Biochemist: The target is a glucosaminidase from Lentisphaerota: MNFKLRYWKRIFISGIFALYLSSCNSPENQMPPASESYRTVRNEPIMGHGEANVYQLEKFFLKYNPKINRTYLRNVTNAYLKQCSYERVNSDVAFIQMCHETNFLRFGNQVKLYQNNFAGIGATDNGARGASFKTIDEGVRAQVQHLKAYASTAKLNGRCVDPRFNEVKRGSAVYVSELGNGRWATDPDYAKKLLAKINELYRLNSIN

The starting nanobody, numbered sequentially like the target, is: EVQLVESGGGLVQAGGSLRLSCVASGITISGVRTAWYRQPPGNERDWVATIGRSGISYADSVKGRFTVSRDNAKNTLYLQMNSLEPEDTATYYCWDSAENIWGQGTLVTVSS

Here is the predicted structure of the unmutated complex.
Amino acid sequence: MNFKLRYWKRIFISGIFALYLSSCNSPENQMPPASESYRTVRNEPIMGHGEANVYQLEKFFLKYNPKINRTYLRNVTNAYLKQCSYERVNSDVAFIQMCHETNFLRFGNQVKLYQNNFAGIGATDNGARGASFKTIDEGVRAQVQHLKAYASTAKLNGRCVDPRFNEVKRGSAVYVSELGNGRWATDPDYAKKLLAKINELYRLNSIN
Amino acid sequence: EVQLVESGGGLVQAGGSLRLSCVASGITISGVRTAWYRQPPGNERDWVATIGRSGISYADSVKGRFTVSRDNAKNTLYLQMNSLEPEDTATYYCWDSAENIWGQGTLVTVSS
């Protein structure tokens, strides 16, 4: 919740006037400390620059899965930074979406680790396993391109590897808040869950 | 009403300088991420620079030539653009993370 804090200190000149007599030399002229309060983001654009670097993304990740193979995590994280930069997709959004979709790279019964399917592309509520990608980089690229399909009408900058790209109404979800309810996921709370994780990433790393 | 208004765009010769301003009203921009983006004619919007509570970052294409700054007393974001190149021609937008809003843009044209 964001609100303005209004602190008005009245300096009463009584008794000893060696008290500076500073009537309005209050902190307001030096930017009130309350303006430095951390603020949560209410939404995040899917297209744009992600703020977290590789170390900040991994710091967040390791809070929730500290036993992950560190070389594997680094390779996945670097793939997100690379593919997101190339397509101008917000890497904070894409990486957090992966954390949500794979339960921090634990995967599950439906989508398996060997598929490199970091966002469940082609997996359905009815048990379909979804797509498989030969490499980490290709799987990340497919997710990033699928996000761009929702968030932009611009052409892809790289070769399309998202098997479901053409099934998306281009530009139909520009912000994270517009995901869910049939856009990417059926879960009506999908966006809320992603934004909660994005805000935790930002709080943990003092981003904002 | 929450609003971001860019100004300072115009026509400039290559090698020249411009200073863009983004005045915020209805929100306080100190202590939150604010950013400059640009959209070259016929192309996607590109990130230029971000200023946040804990730091400043720049796109590689503008490092050393552009400087982002913020005047908290005037609630204004600035972009100082030096050594301008024709490739810098674009509409420049400011963006604010607290309300996730965009300004209407200011056009910069750099002639060769």
């Amino acid at each position: 919740m964001n609100f303005k804090l209004r602190y008005w200190k009245r300096i009463f000149i009584s008794g000893i006037f060696a008290l500076y007599l500073s009537s309005c030399n209050s902190p307001e002229n030096q930017m009130p400390p309350a303006s430095e309060s951390y603020r949560t983001v209410r939404n995040e654009p899917i297209m744009g620059h992600g703020e977290a670097n590789v170390y900040q993304l991994e710091k967040f990740f390791l809070k929730y899965n500290p036993k992950i193979n560190r070389t594997y995590l680094r390779n996945v994280t670097n793939a997100y930074l690379k593919q997101c930069s190339y397509e101008r997709v917000n890497s904070d959004v894409a990486f957090i979406q992966m954390c949500h979709e794979t339960n921090f790279l634990r995967f599950g019964n439906q989508v398996k680790l060997y598929q490199n399917n970091f966002a469940g592309i082609g997996a359905t509520d009815n048990g379909a396993r979804g797509a498989s990608f030969k490499t980490i980089d290709e799987g990340v690229r497919a997710q990033v391109q699928h996000l761009k399909a929702y968030a932009s009408t611009a052409k892809l900058n790289g070769r399309c590897v998202d098997p479901r790209f053409n099934e998306v109404k281009r530009g139909s979800a520009v912000y994270v808040s517009e995901l869910g309810n049939g856009r990417w996921a059926t879960d009506p709370d999908y966006a809320k869950k992603l934004l909660a994780k994005i805000n935790e990433l930002y709080r943990l790393n003092s981003i904002n | 009403e929450v609003q971001l208004v860019e100004s300072g765009g115009g026509l400039v010769q290559a090698g020249g300088s411009l200073r863009l301003s983004c005045v915020a009203s209805g929100i306080t921009i100190s202590g939150v991420r604010t950013a400059w983006y640009r959209q070259p004619p016929g192309n996607e919007r590109d990130w230029v620079a971000t200023i946040g509570r804990s730091g400043i970052s720049y796109a590689d294409s503008v490092k050393g030539r552009f400087t982002v700054s913020r005047d908290n007393a005037k609630n204004t974001l600035y972009l100082q653009m030096n050594s301008l190149e024709p490739e810098d021609t674009a509409t420049y937008y400011c963006w604010d993370s607290a309300e996730n809003i965009w300004g209407q843009g200011t056009l910069v044209t750099v002639s060769s």

Structural biologist: All structures and binding effects here are inferred by computation rather than observed.

Biochemist: Does the variant with p.Arg53Ser and p.Asn100Arg gain or lose affinity?

Structural biologist: Binder Arg53 in CDR2 hydrogen-bonds to the target backbone at Ser37 and Asn208, while Asn100 in CDR3 rests against target Tyr175. The variant loses much predicted affinity. Arg100 forms a salt bridge with target Glu44, but binder Arg33 loses its own, and Ser53 only grazes Asn208. Either swap could be responsible, and the starting design remains our template.

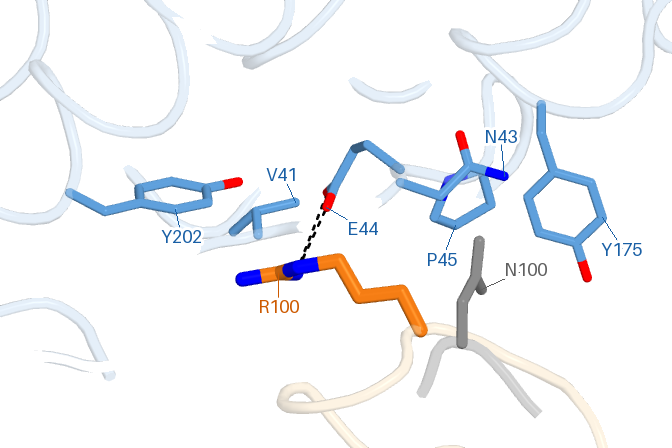
The p.Asn100Arg swap, old side chain gray and new orange, with target residues including Glu44 and Tyr175 in blue. In every panel, a dashed line is a polar contact in that particular model; the description keeps to bonds found in a majority of the models.

Biochemist: How would binding shift with p.Thr28Gln and p.Arg33His?

Structural biologist: In CDR1, Thr28 has no stable contact, while Arg33 pairs with target Glu44 and leans on Glu51. Predicted binding weakens sharply. No reliable pose emerges, but removing a positive charge beside two glutamates is a plausible cause.

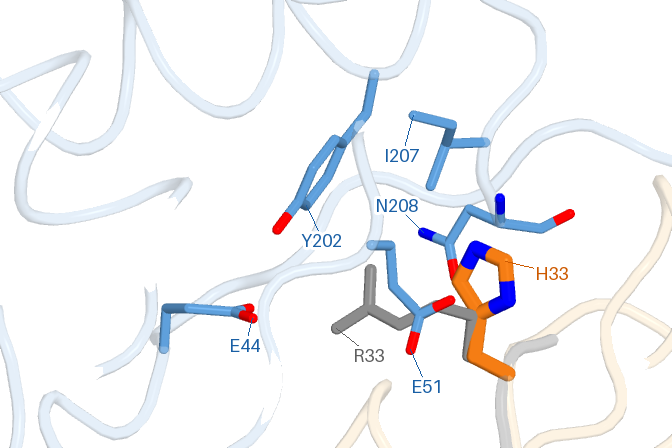
The p.Arg33His swap overlaid on the template's pose, near target Glu44 and Glu51.

Biochemist: Sort p.Thr34Met with p.Ala98Arg: stronger binder, weaker binder, or no change?

Structural biologist: Thr34 in CDR1 has no lasting contact, and Ala98 in CDR3 brushes target Arg39. Stronger binder, by prediction, so both swaps enter the template. The pose moves, Met34 finds no partner, and Arg98 sits near the similarly charged Arg39, so the contacts don't explain the gain.

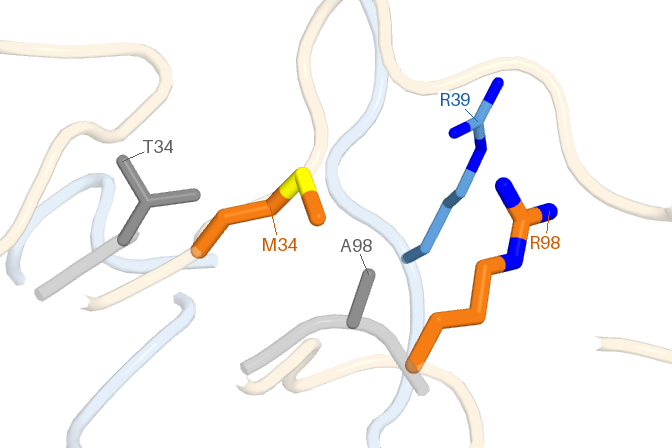
The p.Ala98Arg and p.Thr34Met swaps, with target Arg39.

Biochemist: How's binding affected by p.Thr50Tyr?

Structural biologist: Thr50 in CDR2 nestles against target Glu51 and hydrogen-bonds to it. The predicted effect is strongly negative. There is no dependable pose; perhaps the bulky ring cannot fit where threonine places its hydroxyl.

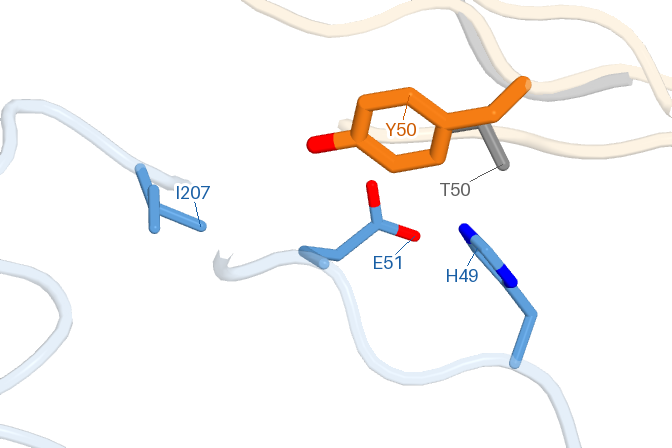
The p.Thr50Tyr swap overlaid on the template's pose, near target His49, Glu51 and Ile207.

Biochemist: Does p.Glu99Thr compromise binding relative to the template?

Structural biologist: Glu99 in CDR3 just reaches target Arg42. Yes, it compromises modelled binding. The binder shifts and Thr99 holds no contact, possibly because a loose charge attraction is gone.

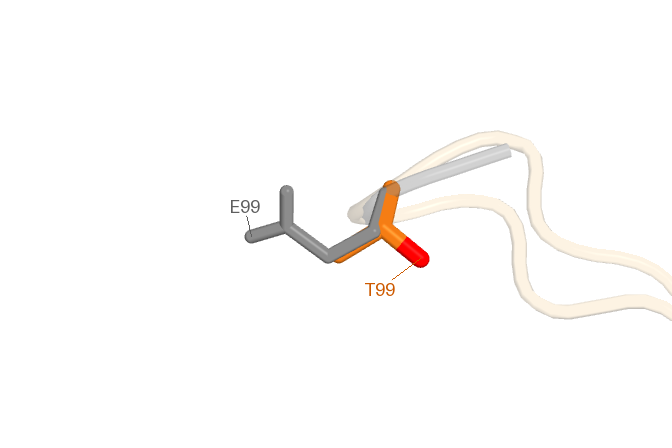
The p.Glu99Thr swap, with the template overlaid on the new pose and no target residue close enough to draw.

Biochemist: I'd welcome your opinion on whether p.Thr50Tyr with p.Ile51His pushes affinity up or down.

Structural biologist: Binder Thr50 bonds to target Glu51, while its neighbour Ile51 has no regular partner. Far down, the prediction says. Again the pose is uncertain, and Tyr50 alone may suffice to explain that.

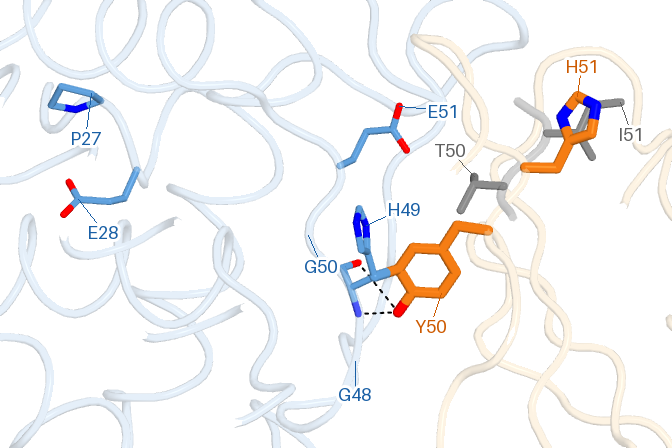
The p.Thr50Tyr and p.Ile51His swaps, near target Gly48, His49 and Glu51.

Biochemist: Does the p.Trp95Met variant gain or lose affinity?

Structural biologist: Trp95 in CDR3 lies against target Pro45. Computed affinity falls steeply. Met95 makes no stable contact, and binder Asn100 meets Pro45 in a shifted pose. A broad aromatic face probably suits proline better than a flexible chain does.

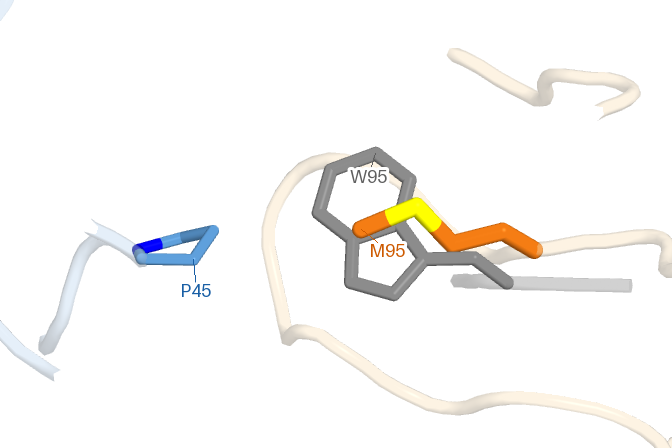
The p.Trp95Met swap, with target Pro45.

Biochemist: How would binding shift if the binder took on p.Gly31Thr and p.Val32Asp?

Structural biologist: In CDR1, Gly31 lacks a consistent contact, and Val32 skims target Arg39. Binding is predicted to strengthen, and this becomes the template. As the pose adjusts, Thr31 hydrogen-bonds to Arg39 through backbone and side chain, and Asp32 forms a salt bridge with it. Engaging that arginine probably helps, though neither swap earns separate credit.

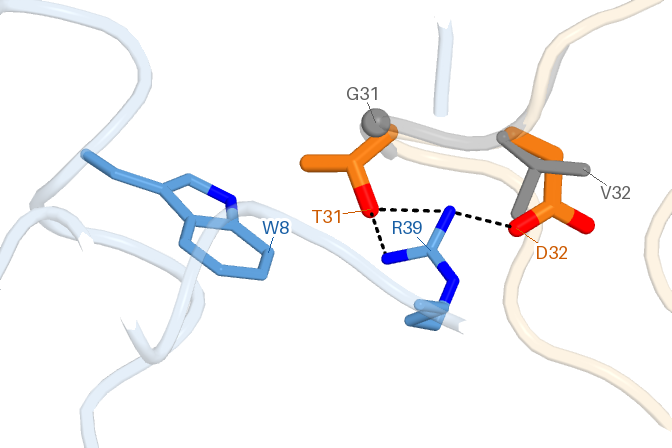
The p.Gly31Thr and p.Val32Asp swaps near target Trp8 and Arg39, with the previous binder overlaid on the new pose.

Biochemist: Which bin for p.Ile56Thr: stronger, weaker or unchanged?

Structural biologist: Ile56 in CDR2 has no persistent target contact. Much weaker, as modelled. Thr56 has none either, yet the binder moves, losing the side-chain links from Thr31 and Asp32 to target Arg39, and from Arg33 to target Asn208. Isoleucine may support the binding loops indirectly.

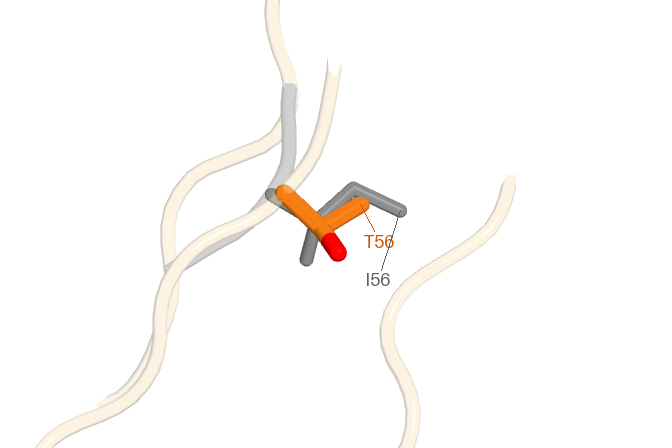
The p.Ile56Thr swap, with no target residue near enough to show.

Biochemist: How's binding affected by p.Thr31Tyr?

Structural biologist: Binder Thr31 hydrogen-bonds to target Arg39. The predicted effect is positive, so Tyr31 joins the template. It settles against target Gln30, Met31 and Pro32. With the shift, binder Asn100 bonds to the backbone of target Asn43, while binder Asp46 loses its packing against target Arg88. The ring's broad contact may outweigh the lost bonds.

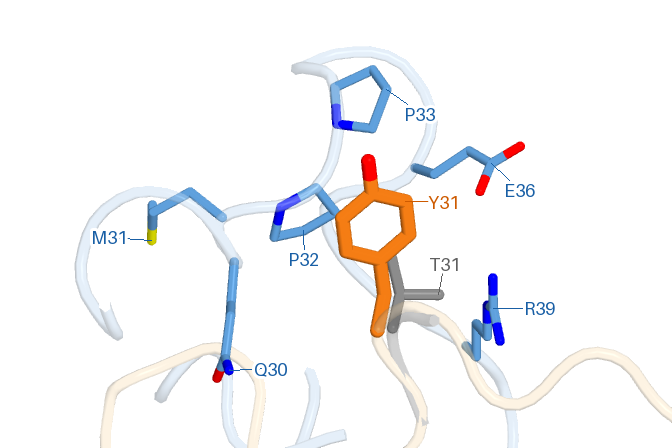
The p.Thr31Tyr swap near target Gln30, Met31 and Pro32, with the previous binder overlaid on the new pose.

Biochemist: Does p.Tyr31Asn with p.Gly55Ser compromise binding?

Structural biologist: Binder Tyr31 covers that Gln30 to Pro32 stretch, while Gly55 in CDR2 has no firm contact. Yes, severely, in the prediction. Asn31 only brushes target Arg39 and Asn208, Ser55 finds no partner, and binder Arg33 and Arg53 lose hydrogen bonds. Losing the ring is a likely cause, though Ser55 may contribute.

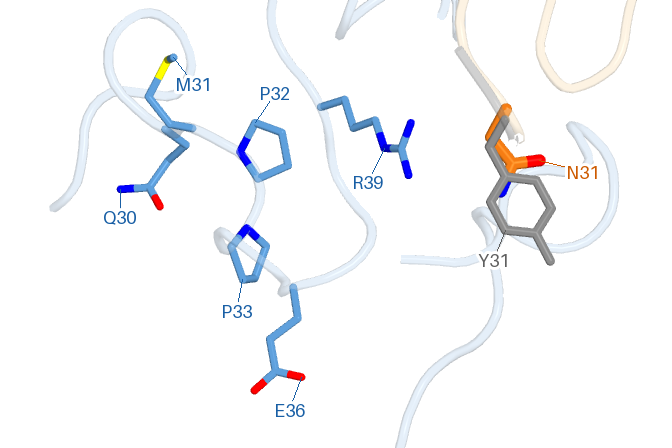
The p.Tyr31Asn swap, near target Gln30, Met31, Pro32 and Arg39.

Biochemist: In your view, does p.Arg53Asn push affinity up or down?

Structural biologist: Binder Arg53 now lies against target Pro32 and Asn208, bonding to the backbone at Glu36 and Asn208. Down, by prediction. Asn53 bonds to target Ser37 and Asn208, but the pose moves, and binder Arg33 and Asn100 lose hydrogen bonds. Arginine's reach seems to suit this site.

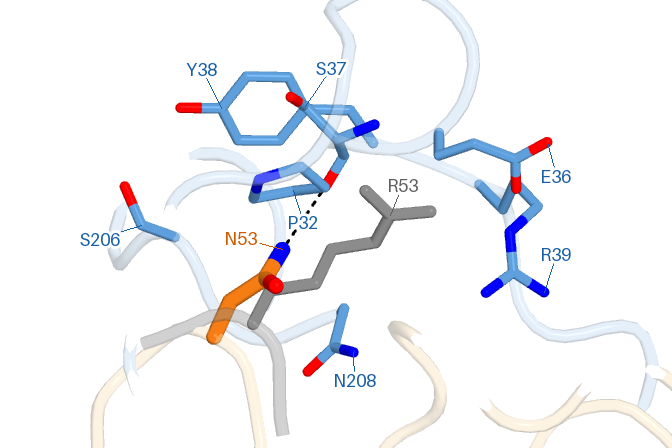
The p.Arg53Asn swap, near target Pro32, Glu36, Ser37 and Asn208.

Biochemist: Does p.Asp32Tyr gain or lose affinity against the template?

Structural biologist: Binder Asp32 makes the salt bridge with target Arg39. The expected loss is large. Tyr32 instead bonds to target Glu36, which binder Arg98 also engages, while binder Arg33 loses its links to target Glu44 and Asn208. Trading charge for bulk apparently displaces the loop.

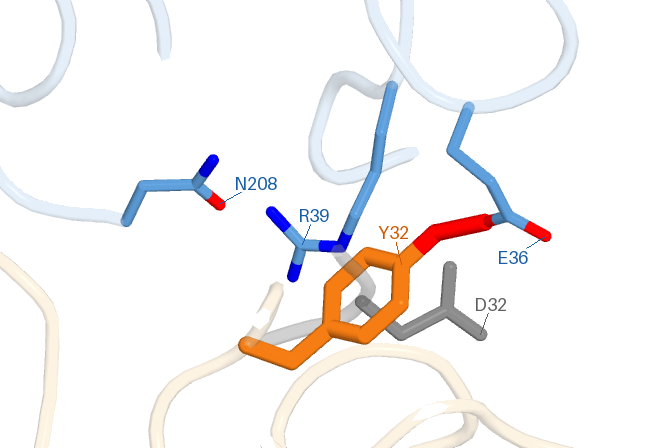
The p.Asp32Tyr swap, with target Glu36, Arg39 and Asn208.

Biochemist: How would binding shift with p.Ser97Asp?

Structural biologist: Ser97 in CDR3 lightly contacts target Asn208. Binding is predicted to weaken greatly. Without a trustworthy pose, repulsion from nearby target Glu44 is only a guess.

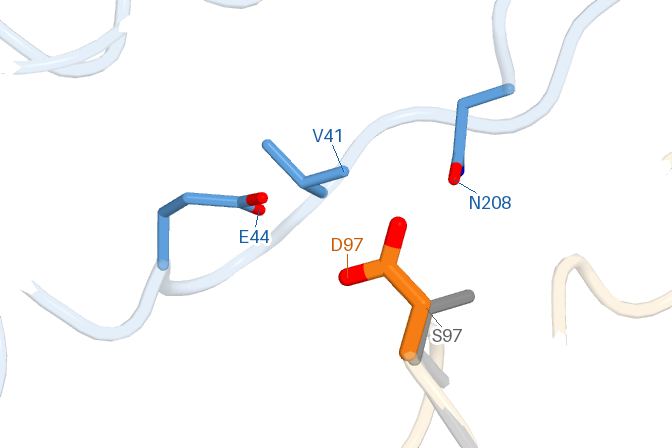
The p.Ser97Asp swap overlaid on the template's pose, near target Val41, Glu44 and Asn208.

Biochemist: Sort p.Tyr31Phe with p.Thr50Tyr: stronger, weaker or no change?

Structural biologist: Binder Tyr31 rests on target Gln30 to Pro32, and Thr50 bonds to target Glu51. A far weaker binder is predicted. The pose is unresolved, as in every Tyr50 variant, so Phe31 cannot be judged separately.

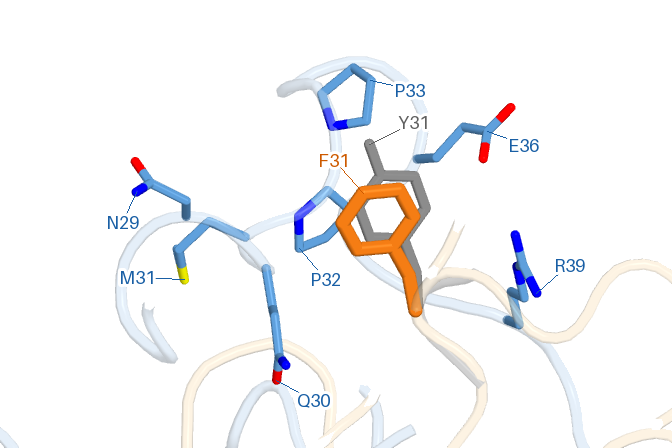
The p.Tyr31Phe swap overlaid on the template's pose, near target Gln30, Met31 and Pro32.

Biochemist: Which design comes out best overall?

Structural biologist: The one carrying p.Gly31Tyr, p.Val32Asp, p.Thr34Met and p.Ala98Arg, which has a confidently modelled interface and far better predicted binding than the start: EVQLVESGGGLVQAGGSLRLSCVASGITISYDRMAWYRQPPGNERDWVATIGRSGISYADSVKGRFTVSRDNAKNTLYLQMNSLEPEDTATYYCWDSRENIWGQGTLVTVSS

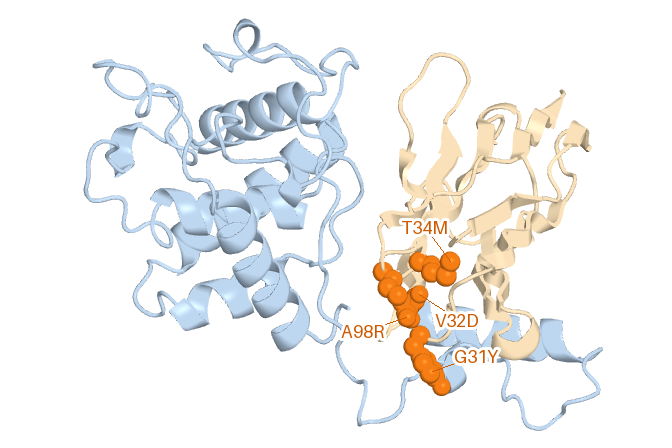
The final complex, target pale blue and binder pale orange, with side chains that differ from the start as orange spheres.

Biochemist: So what does this target want from a binder?

Structural biologist: In CDR1, the predictions favor tyrosine at 31 against target Gln30 to Pro32, aspartate at 32 facing target Arg39, and arginine at 33 pairing with target Glu44 and Glu51. They also favor small, polar Thr50 beside target Glu51, long Arg53 reaching the target backbone, and aromatic Trp95 on target Pro45.

The framework takes part too, though no swap tests it. Binder Tyr37 and Trp47 meet target His49, while binder Glu44 and Asp46 pair with target Arg88.

The predictions disfavor tyrosine at binder positions 32 and 50, shorter side chains at 53, and aspartate at 97. They favor keeping Ile56, Glu99 and the Met34 and Arg98 pair, even though these residues show little direct grip on the target.